# Side-chain preferences of a minibinder against nuclear transport factor 2

Target, nuclear transport factor 2 from Oligohymenophorea: MNPAQTIAQQFLQQYYQTLMTNKMGLIQFYTDASHMTYGGQQHDGLKQINEKLESLAFQKIVYKIDDMDVQPGALENSLFIFVTGQLQMDDAETYKFSQSFQILPNGQGGLYVHNDIFRLVY

Starting minibinder, 68 residues: SPLSQEEFDKLQKKILKKLEKKGKKVSSKEDRKKFRKLKYNIAKAFKAYAKKYGLKISKKFLAKVLFQ

Structure prediction before any mutation:
């Protein structure tokens, strides 16, 4: 496994584990420079992203990653990550989803989500 | 008497429209919390009604109420 795939796999594991156990903790992956497109709706910056996360009404969610693709981005030390998988909310039916991320250096030795595009497929 | 499948489908669409309109008006943190709980309770009520009367609930409806 190449270094980019290893970094992406660790990021996805942390991201979805946080989503499943502490949804509002996801805000830690974002900054005021982040853009989230969620089901075709645009949320920019921490305030709007936090408000979107607050709006999600499920109480339990389970994620399963089916496939992951990783590319180096145009910016140094940046990554594009594409995910397909399945999720289930509150014992409802299973949904297919796709999600794309661009991950950038945060200037402090870490990474943050600069771009996030999520869609349920149904 | 219980709703028919057609009437239940129409009710689901009507409720989605009302939720979309209400969601655009929600601004305070307190109102966001109340609206989130309302959506959860609506999803729960529709699932219970569908189960009780052997009706099919739309996958799109549950996704939009709980996850959008």
């Amino acid at each position: 496994m190449n270094p980019a795939q290893t970094i992406a796999q660790q990021f996805l594991q942390q991201y979805y584990q946080t989503l499943m156990t502490n949804k509002m903790g996801l805000i830690q992956f974002y900054t005021d420079a982040s853009h989230m497109t969620y089901g075709g709706q645009q949320h920019d910056g921490l305030k709007q992203i936090n408000e979107k996360l607050e709006s999600l009404a499920f109480q339990k969610i389970v994620y399963k990653i089916d496939d992951m693709d990783v590319q180096p981005g145009a910016l140094e030390n940046s990554l594009f990550i594409f995910v397909t998988g399945q999720l289930q909310m509150d014992d409802a039916e299973t949904y297919k989803f796709s999600q794309s991320f661009q991950i950038l250096p945060n200037g402090q030795g870490g990474l943050y989500v600069h771009n996030d595009i999520f869609r349920l497929v149904y | 008497s219980p709703l028919s499948q057609e009437e239940f489908d129409k009710l689901q669409k009507k409720i989605l429209k009302k939720l979309e309109k209400k969601g655009k008006k929600v601004s305070s943190k307190e109102d966001r919390k109340k609206f989130r709980k309302l959506k959860y309770n609506i999803a729960k009520a529709f699932k219970a009604y569908a189960k009780k009367y052997g009706l099919k609930i739309s996958k799109k409806f549950l996704a939009k109420v709980l996850f959008q």

The site on the target has a hydrophobic centre formed by Y38, F58, M89, F118 and L120. One rim is a helix carrying E51, K52, E54 and S55, which runs into a loop from L56 to Q59. The other comprises D90 to Y95, together with Y122. The binder lays helix 2 mainly along the first rim and helix 3 across the centre and second rim.

All structures here are predictions, and every verdict on binding is computed from their interfaces rather than measured. Each step mutates the best design so far and is compared with it.

## The hydrophobic centre and the adjoining loop

Step 1 changes the binder from K to S at position 39, L to W at position 66 and Q to D at position 68. K39 hydrogen-bonds to the target backbone at S55 and Q68 to target K52, while L66 lies against target A57 and M89. By the model's reckoning, the variant is a far weaker binder than the starting design. It has no reliable placement on the target, perhaps because tryptophan is too large for the leucine's space.

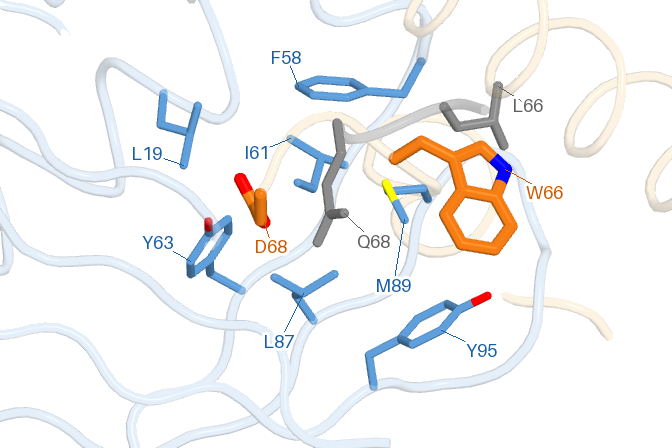
L to W at position 66 and Q to D at position 68, overlaid on the earlier pose near target F58, M89 and Y95, with old side chains gray, new ones orange and target residues blue. In every panel, a dashed line is a polar contact in that particular model; the text goes by what most predictions agree on, which may be fewer bonds.

Step 2 introduces R to N at position 36, K to L at position 39 and Y to L at position 40. The original residues follow the target from E54 to Q59, with R36 and K39 hydrogen-bonding to its backbone. The prediction classes this variant as strongly affinity-lowering. No dependable pose emerges, plausibly because the shorter side chains cannot reproduce those bonds.

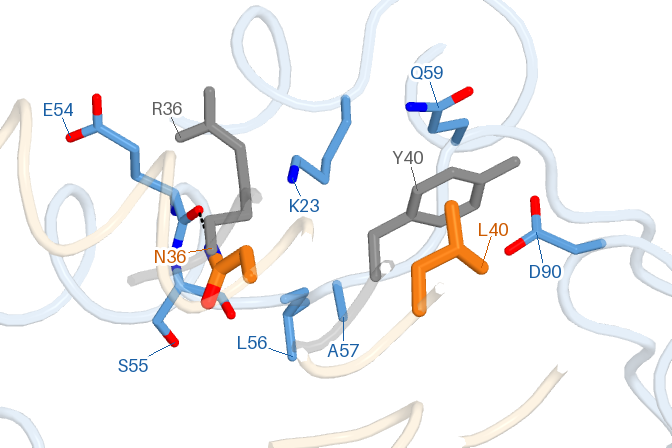
R to N at position 36 and Y to L at position 40, beside target E54 to A57, Q59 and D90.

Step 3 makes A to R at position 63, which sits against target Y95 and Y122, and L to N at position 66, which meets target A57 and M89. The binder bearing both is predicted to fall far short of the starting design. Its placement is uncertain; arginine may crowd the tyrosines, and asparagine would put a polar group against nonpolar surface.

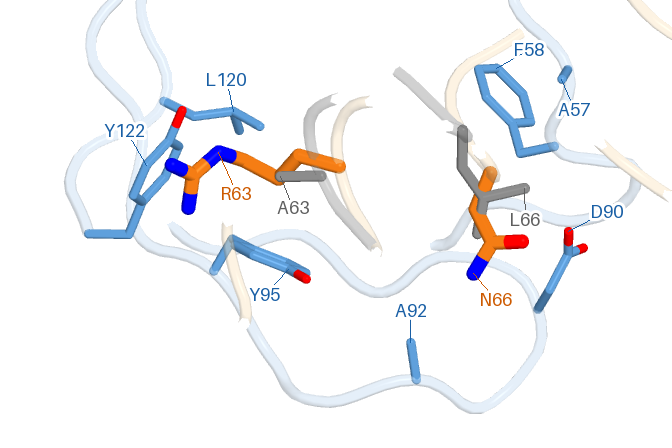
L to N at position 66 and A to R at position 63, overlaid on the earlier pose near target A57, Y95 and Y122.

Step 4 combines R to A at position 36, K to R at position 60 and F to L at position 67. R36 runs along target E54 to A57, K60 touches target Y122, and F67 occupies the hydrophobic centre. In the model, these mutations seem to enhance affinity, and all are carried forward.

A36 retains contact with target A57, and R60 with target Y122. L67 nestles among target F58, L87, M89, F118 and L120, its backbone bonding to target Y38, while binder K29 now reaches target E54. Leucine may fit the centre more comfortably than a rigid ring, although its contribution is not isolated.

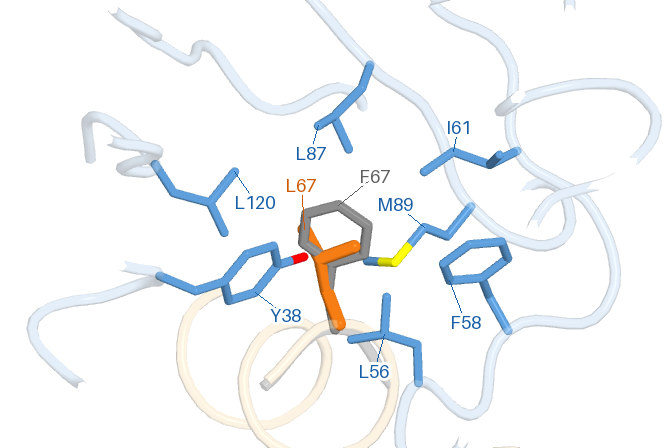
F to L at position 67, among target Y38, F58, L87, M89 and L120.

Step 5 tries K to Y at position 39, L to F at position 62 and L to F at position 67. K39 bonds to target S55, L62 grazes target M89, A92 and Y95, and L67 fills the centre. The model judges this a much weaker binder than the step 4 design. It cannot place the variant reliably, and three added rings may be more than the surface accommodates.

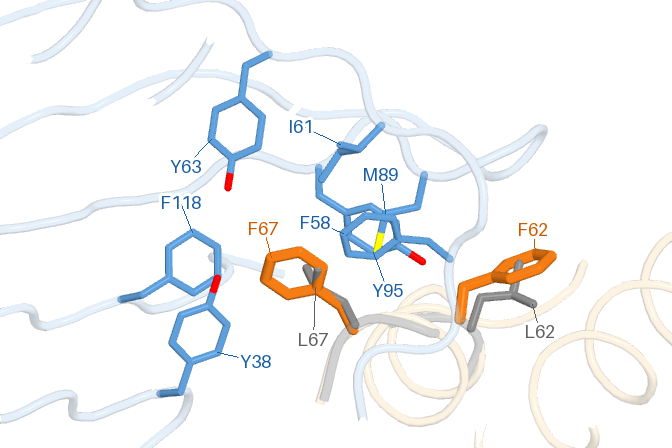
L to F at positions 67 and 62, near target Y38, F58, M89 and Y95.

Step 6 brings Y to T at position 40, R to I at position 60 and L to S at position 67. These replace contacts with target Q59 and D90, target Y122 and the centre, respectively. The variant is computed to be sharply affinity-lowering. No trustworthy complex results, possibly because serine leaves the hydrophobic centre unfilled.

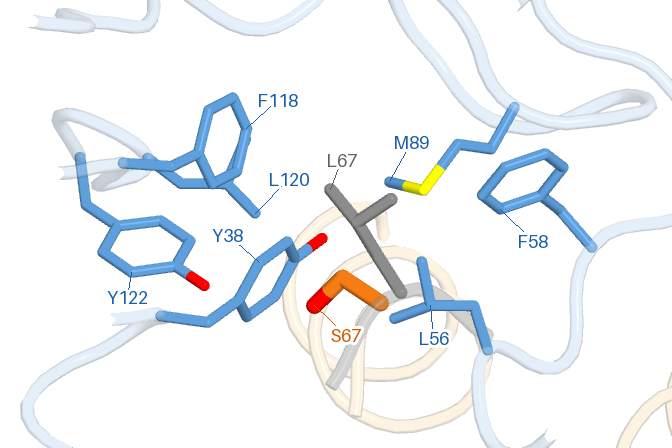
L to S at position 67, facing target L56, F58, M89 and L120.

Step 7 pairs Y to F at position 40, beside target Q59 and D90, with Q to D at position 68, whose backbone bonds to target K52. This binder outperforms the best design so far in the prediction, and both mutations are kept.

F40 preserves the tyrosine's contacts, suggesting that the hydroxyl is dispensable, and D68 only brushes target K52 and S55. Binder L67 now touches target L56, and its backbone bond moves from target Y38 to K52; binder L66 loses target F58. The aspartate's charge may suit the nearby lysine, but either mutation could be responsible.

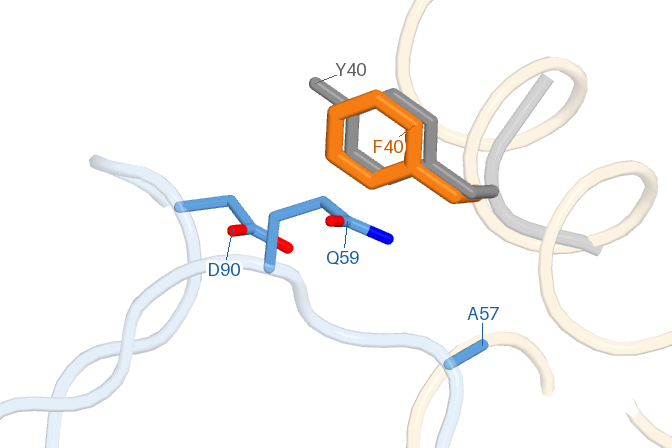
Y to F at position 40, beside target A57, Q59 and D90.

## The two rims

Step 8 makes K to A at position 10, which has no steady target contact, and K to S at position 29, which rests against target E54. The pair seems to diminish predicted affinity greatly. S29 hydrogen-bonds to that glutamate, but the binder shifts and its A63 loses a backbone bond to target Y95. Removing positive charge may weaken attraction to the acidic rim.

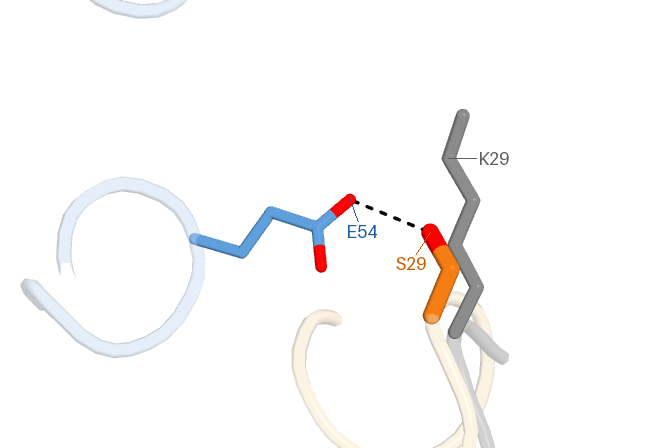
K to S at position 29, next to target E54.

Step 9 introduces A to V at position 36, K to L at position 59 and R to M at position 60. A36 touches target A57 and R60 target Y122, while K59 lies along target E93 and Y95 and bonds to the target backbone at T94. As modelled, the variant binds far more weakly than the step 7 design.

Packing at the mutated positions survives and binder K29 gains a salt bridge to target E54. However, the bond to target T94 disappears, as does the contact of binder F40 with target D90. Hydrophobic chains probably replace only part of what the basic residues supply.

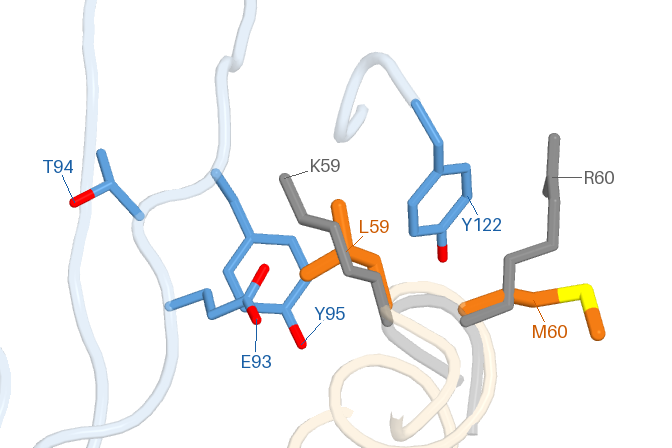
K to L at position 59 and R to M at position 60, with target E93, T94, Y95 and Y122.

## Helix 3 across the centre

Step 10 restores three starting residues: F to Y at position 40, R to K at position 60 and L to F at position 67. The outgoing residues touch target Q59 and D90, target Y122 and the centre, respectively. The model marks this variant as strongly affinity-lowering. F67 additionally reaches target Y38 and F118, and positions 40 and 60 keep their partners, while binder A36 loses target A57. These contacts do not explain so large a drop.

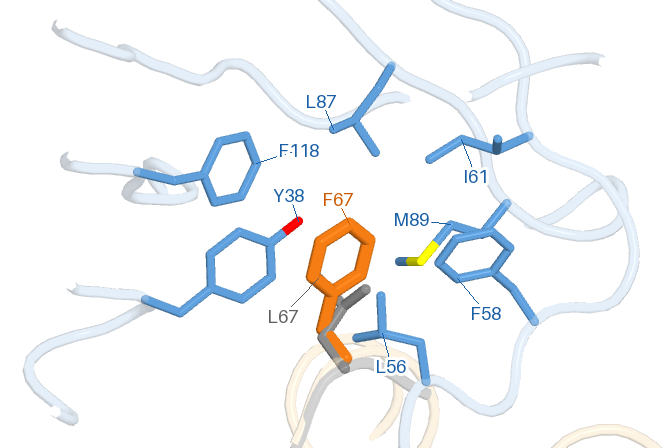
L to F at position 67, among target Y38, L56, F58, M89 and F118.

Step 11 combines A to T at position 36, A to K at position 63 and L to T at position 67. The alanines lie against target A57 and Y95, and the leucine against target L56, F58, M89 and L120. The resulting binder is expected to underperform the best design so far by a wide margin. Its pose is unresolved; lysine may be too long at 63, and threonine too small and polar at 67.

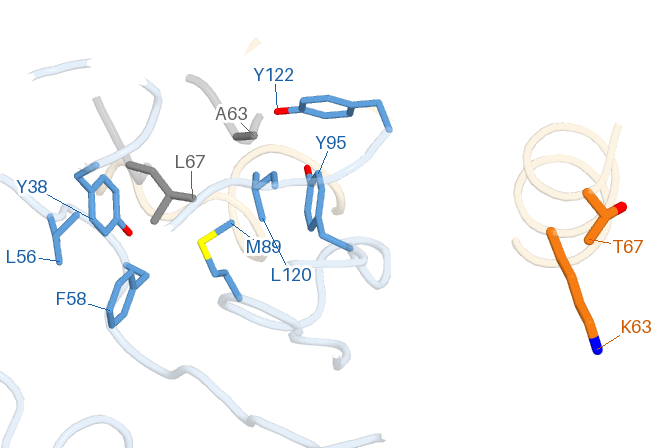
L to T at position 67 and A to K at position 63, overlaid on the earlier pose near target F58, M89 and Y95.

Step 12 makes R to F at position 60, A to W at position 63 and L to Q at position 66. Their target partners are Y122, Y95, and A57 with M89, respectively. Computed affinity appears to fall steeply. No convincing pose is found, again consistent with limited room at 63 and a preference for leucine at 66.

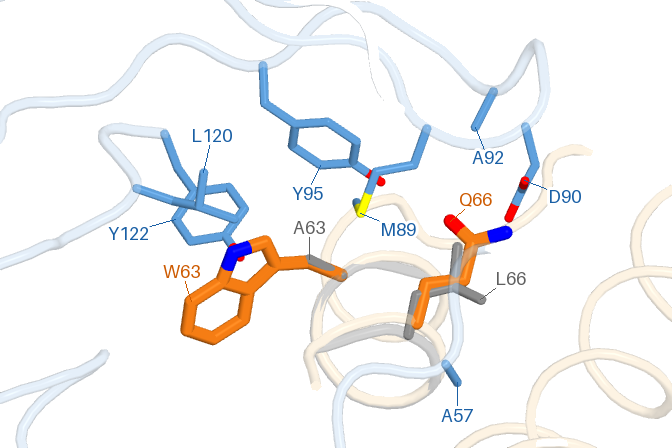
A to W at position 63 and L to Q at position 66, overlaid on the earlier pose near target A57, M89, Y95 and Y122.

Step 13 tries A to F at position 63, L to W at position 66 and L to I at position 67, replacing residues that span target Y95, A57 and the centre. The model rates this a far weaker binder than the step 7 design. It finds no secure placement although all three positions remain hydrophobic, which suggests that shape matters too.

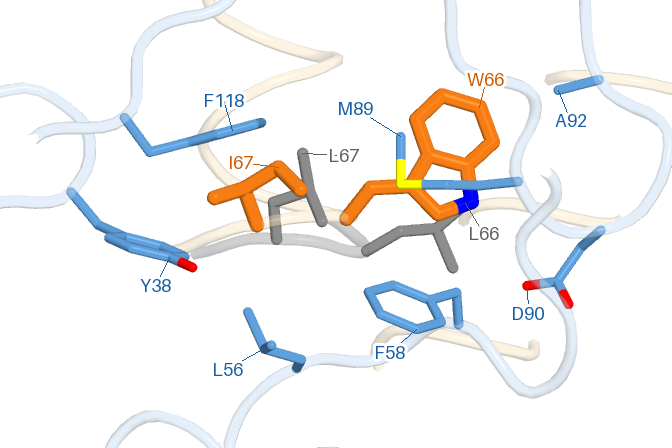
L to I at position 67 and L to W at position 66, near target Y38, F58, M89 and D90.

## The target helix and neighbouring surfaces

Step 14 introduces R to K at position 32, K to H at position 39 and L to F at position 66. R32 forms salt bridges with target E51 and E54, K39 bonds to target S55, and L66 meets target A57 and M89. The variant is predicted to be severely affinity-lowering. Its position on the target is indeterminate, and shorter reach on helix 2 or extra bulk at 66 could be the cause.

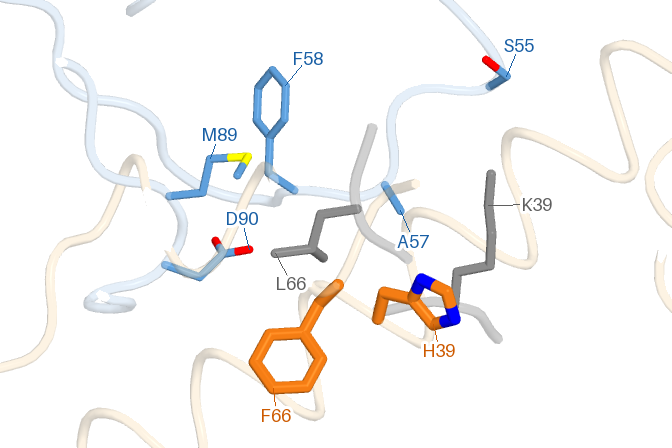
L to F at position 66 and K to H at position 39, overlaid on the earlier pose near target S55, A57 and M89.

Step 15 joins R to K at position 32 with R to W at position 60 and D to W at position 68. R32 bridges the two target glutamates, R60 touches target Y122, and D68 skims target K52 and S55. This binder performs far below the best design so far in the calculation.

W68 bonds to the target backbone at G39 and contacts target Q41 and L120, and W60 stays on target Y122. Both salt bridges vanish, however, along with the links from binder A36, A63 and L67 to target A57, Y95 and L56, the middle one a backbone hydrogen bond. The new contacts apparently fail to compensate.

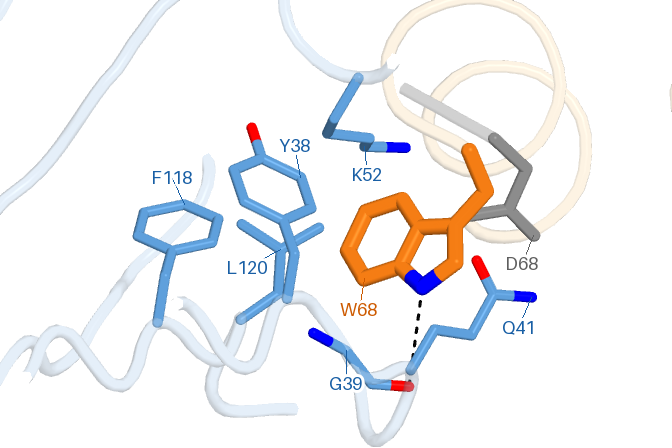
D to W at position 68, near target G39, Q41, K52 and L120.

Step 16 makes R to Y at position 32, K to Y at position 59 and L to W at position 67. The old residues engage target E51 and E54, target E93 to Y95, and the centre. These mutations seem to reduce modelled affinity drastically. No reliable pose remains, perhaps because both rims lose a positive partner while tryptophan overfills the centre.

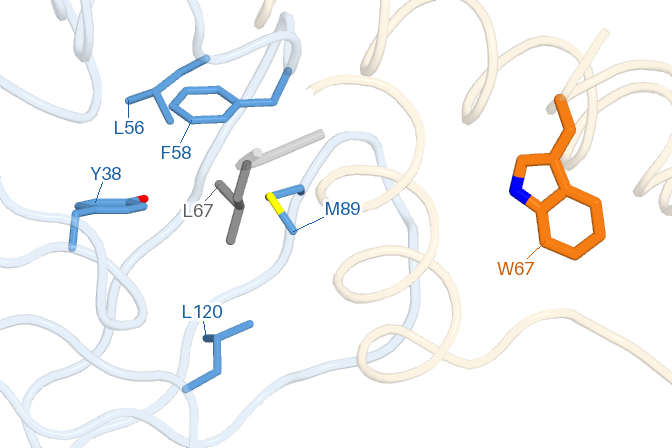
L to W at position 67, overlaid on the earlier pose among target Y38, L56, F58, M89 and L120.

Step 17 combines D to N at position 9, K to I at position 22 and K to R at position 39. The first two lie on binder helix 1 without steady target contacts; K39 bonds to target S55 and touches target A57. By the model's estimate, the variant is a stronger binder than the step 7 design, and all three mutations are retained. R39 repeats the lysine's contacts and neither helix 1 residue gains any, so the contacts leave the improvement unexplained.

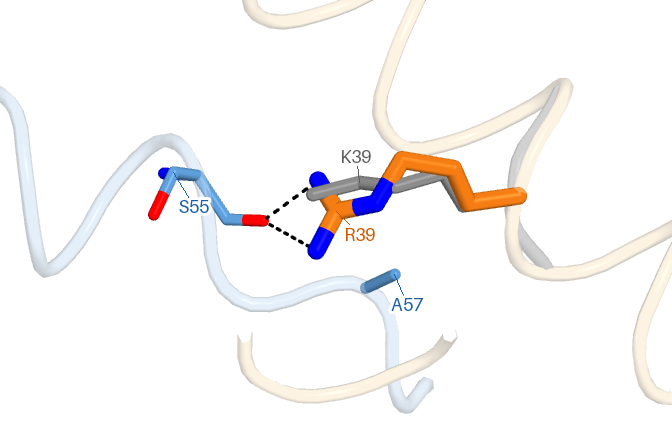
K to R at position 39, beside target S55 and A57.

Step 18 makes R to K at position 39, K to M at position 47 and L to M at position 67. R39 engages target S55 and A57, K47 just reaches target D90 and A92, and L67 fills the centre. The prediction labels this variant roughly affinity-preserving, and the step 17 design stays in place.

K39 keeps the same partners, M47 rests on target D91 and A92, and M67 contacts target Y38, M89, F118 and L120. Flexible, nonpolar methionine may be a fair substitute for leucine, though the three effects could also offset one another.

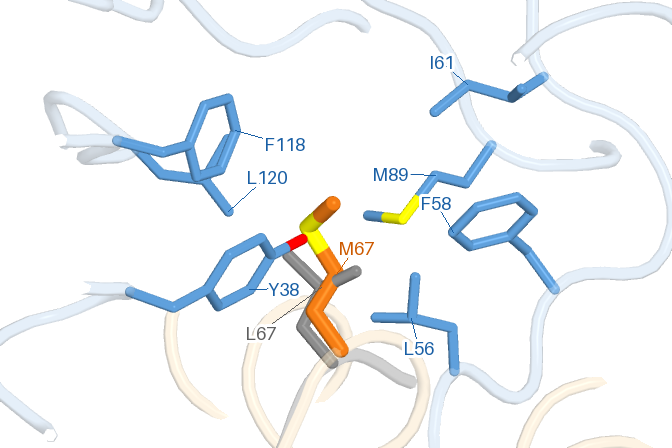
L to M at position 67, among target Y38, F58, M89, F118 and L120.

## The whole interface

The best design overall comes from step 17 and includes the mutations of steps 4 and 7. Its interface is modelled with confidence, and it is predicted to bind far better than the starting design.

Final sequence: SPLSQEEFNKLQKKILKKLEKIGKKVSSKEDRKKFAKLRFNIAKAFKAYAKKYGLKISKRFLAKVLLD

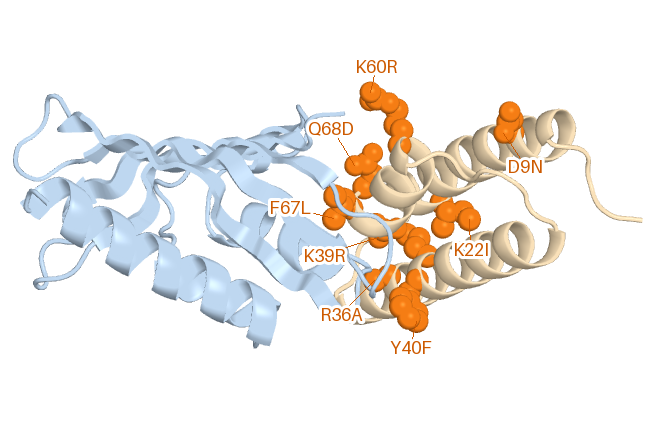
The final complex, with the target pale blue, the binder pale orange and side chains that differ from the start as orange spheres.

Every step changes several residues, so preferences at single positions remain inferences. On binder helix 3, the predictions favor a small residue at 63 against target Y95, leucine at 66 against target A57 and M89, and leucine or possibly methionine at 67 in the centre.

Around this core they favor long, basic binder side chains: arginine at 32 for target E51 and E54, lysine at 29 near target E54, arginine or lysine at 39 for the target backbone at S55, lysine at 59 for that at T94, and arginine at 60 against target Y122. Alanine at 36, phenylalanine at 40 and aspartate at 68 complete the preferred binder surface.

The predictions disfavor combinations that enlarge binder position 63, put aromatic or polar residues at 66, put small polar residues or tryptophan at 67, or give up the salt bridges and hydrogen bonds on the rims for more hydrophobic contact.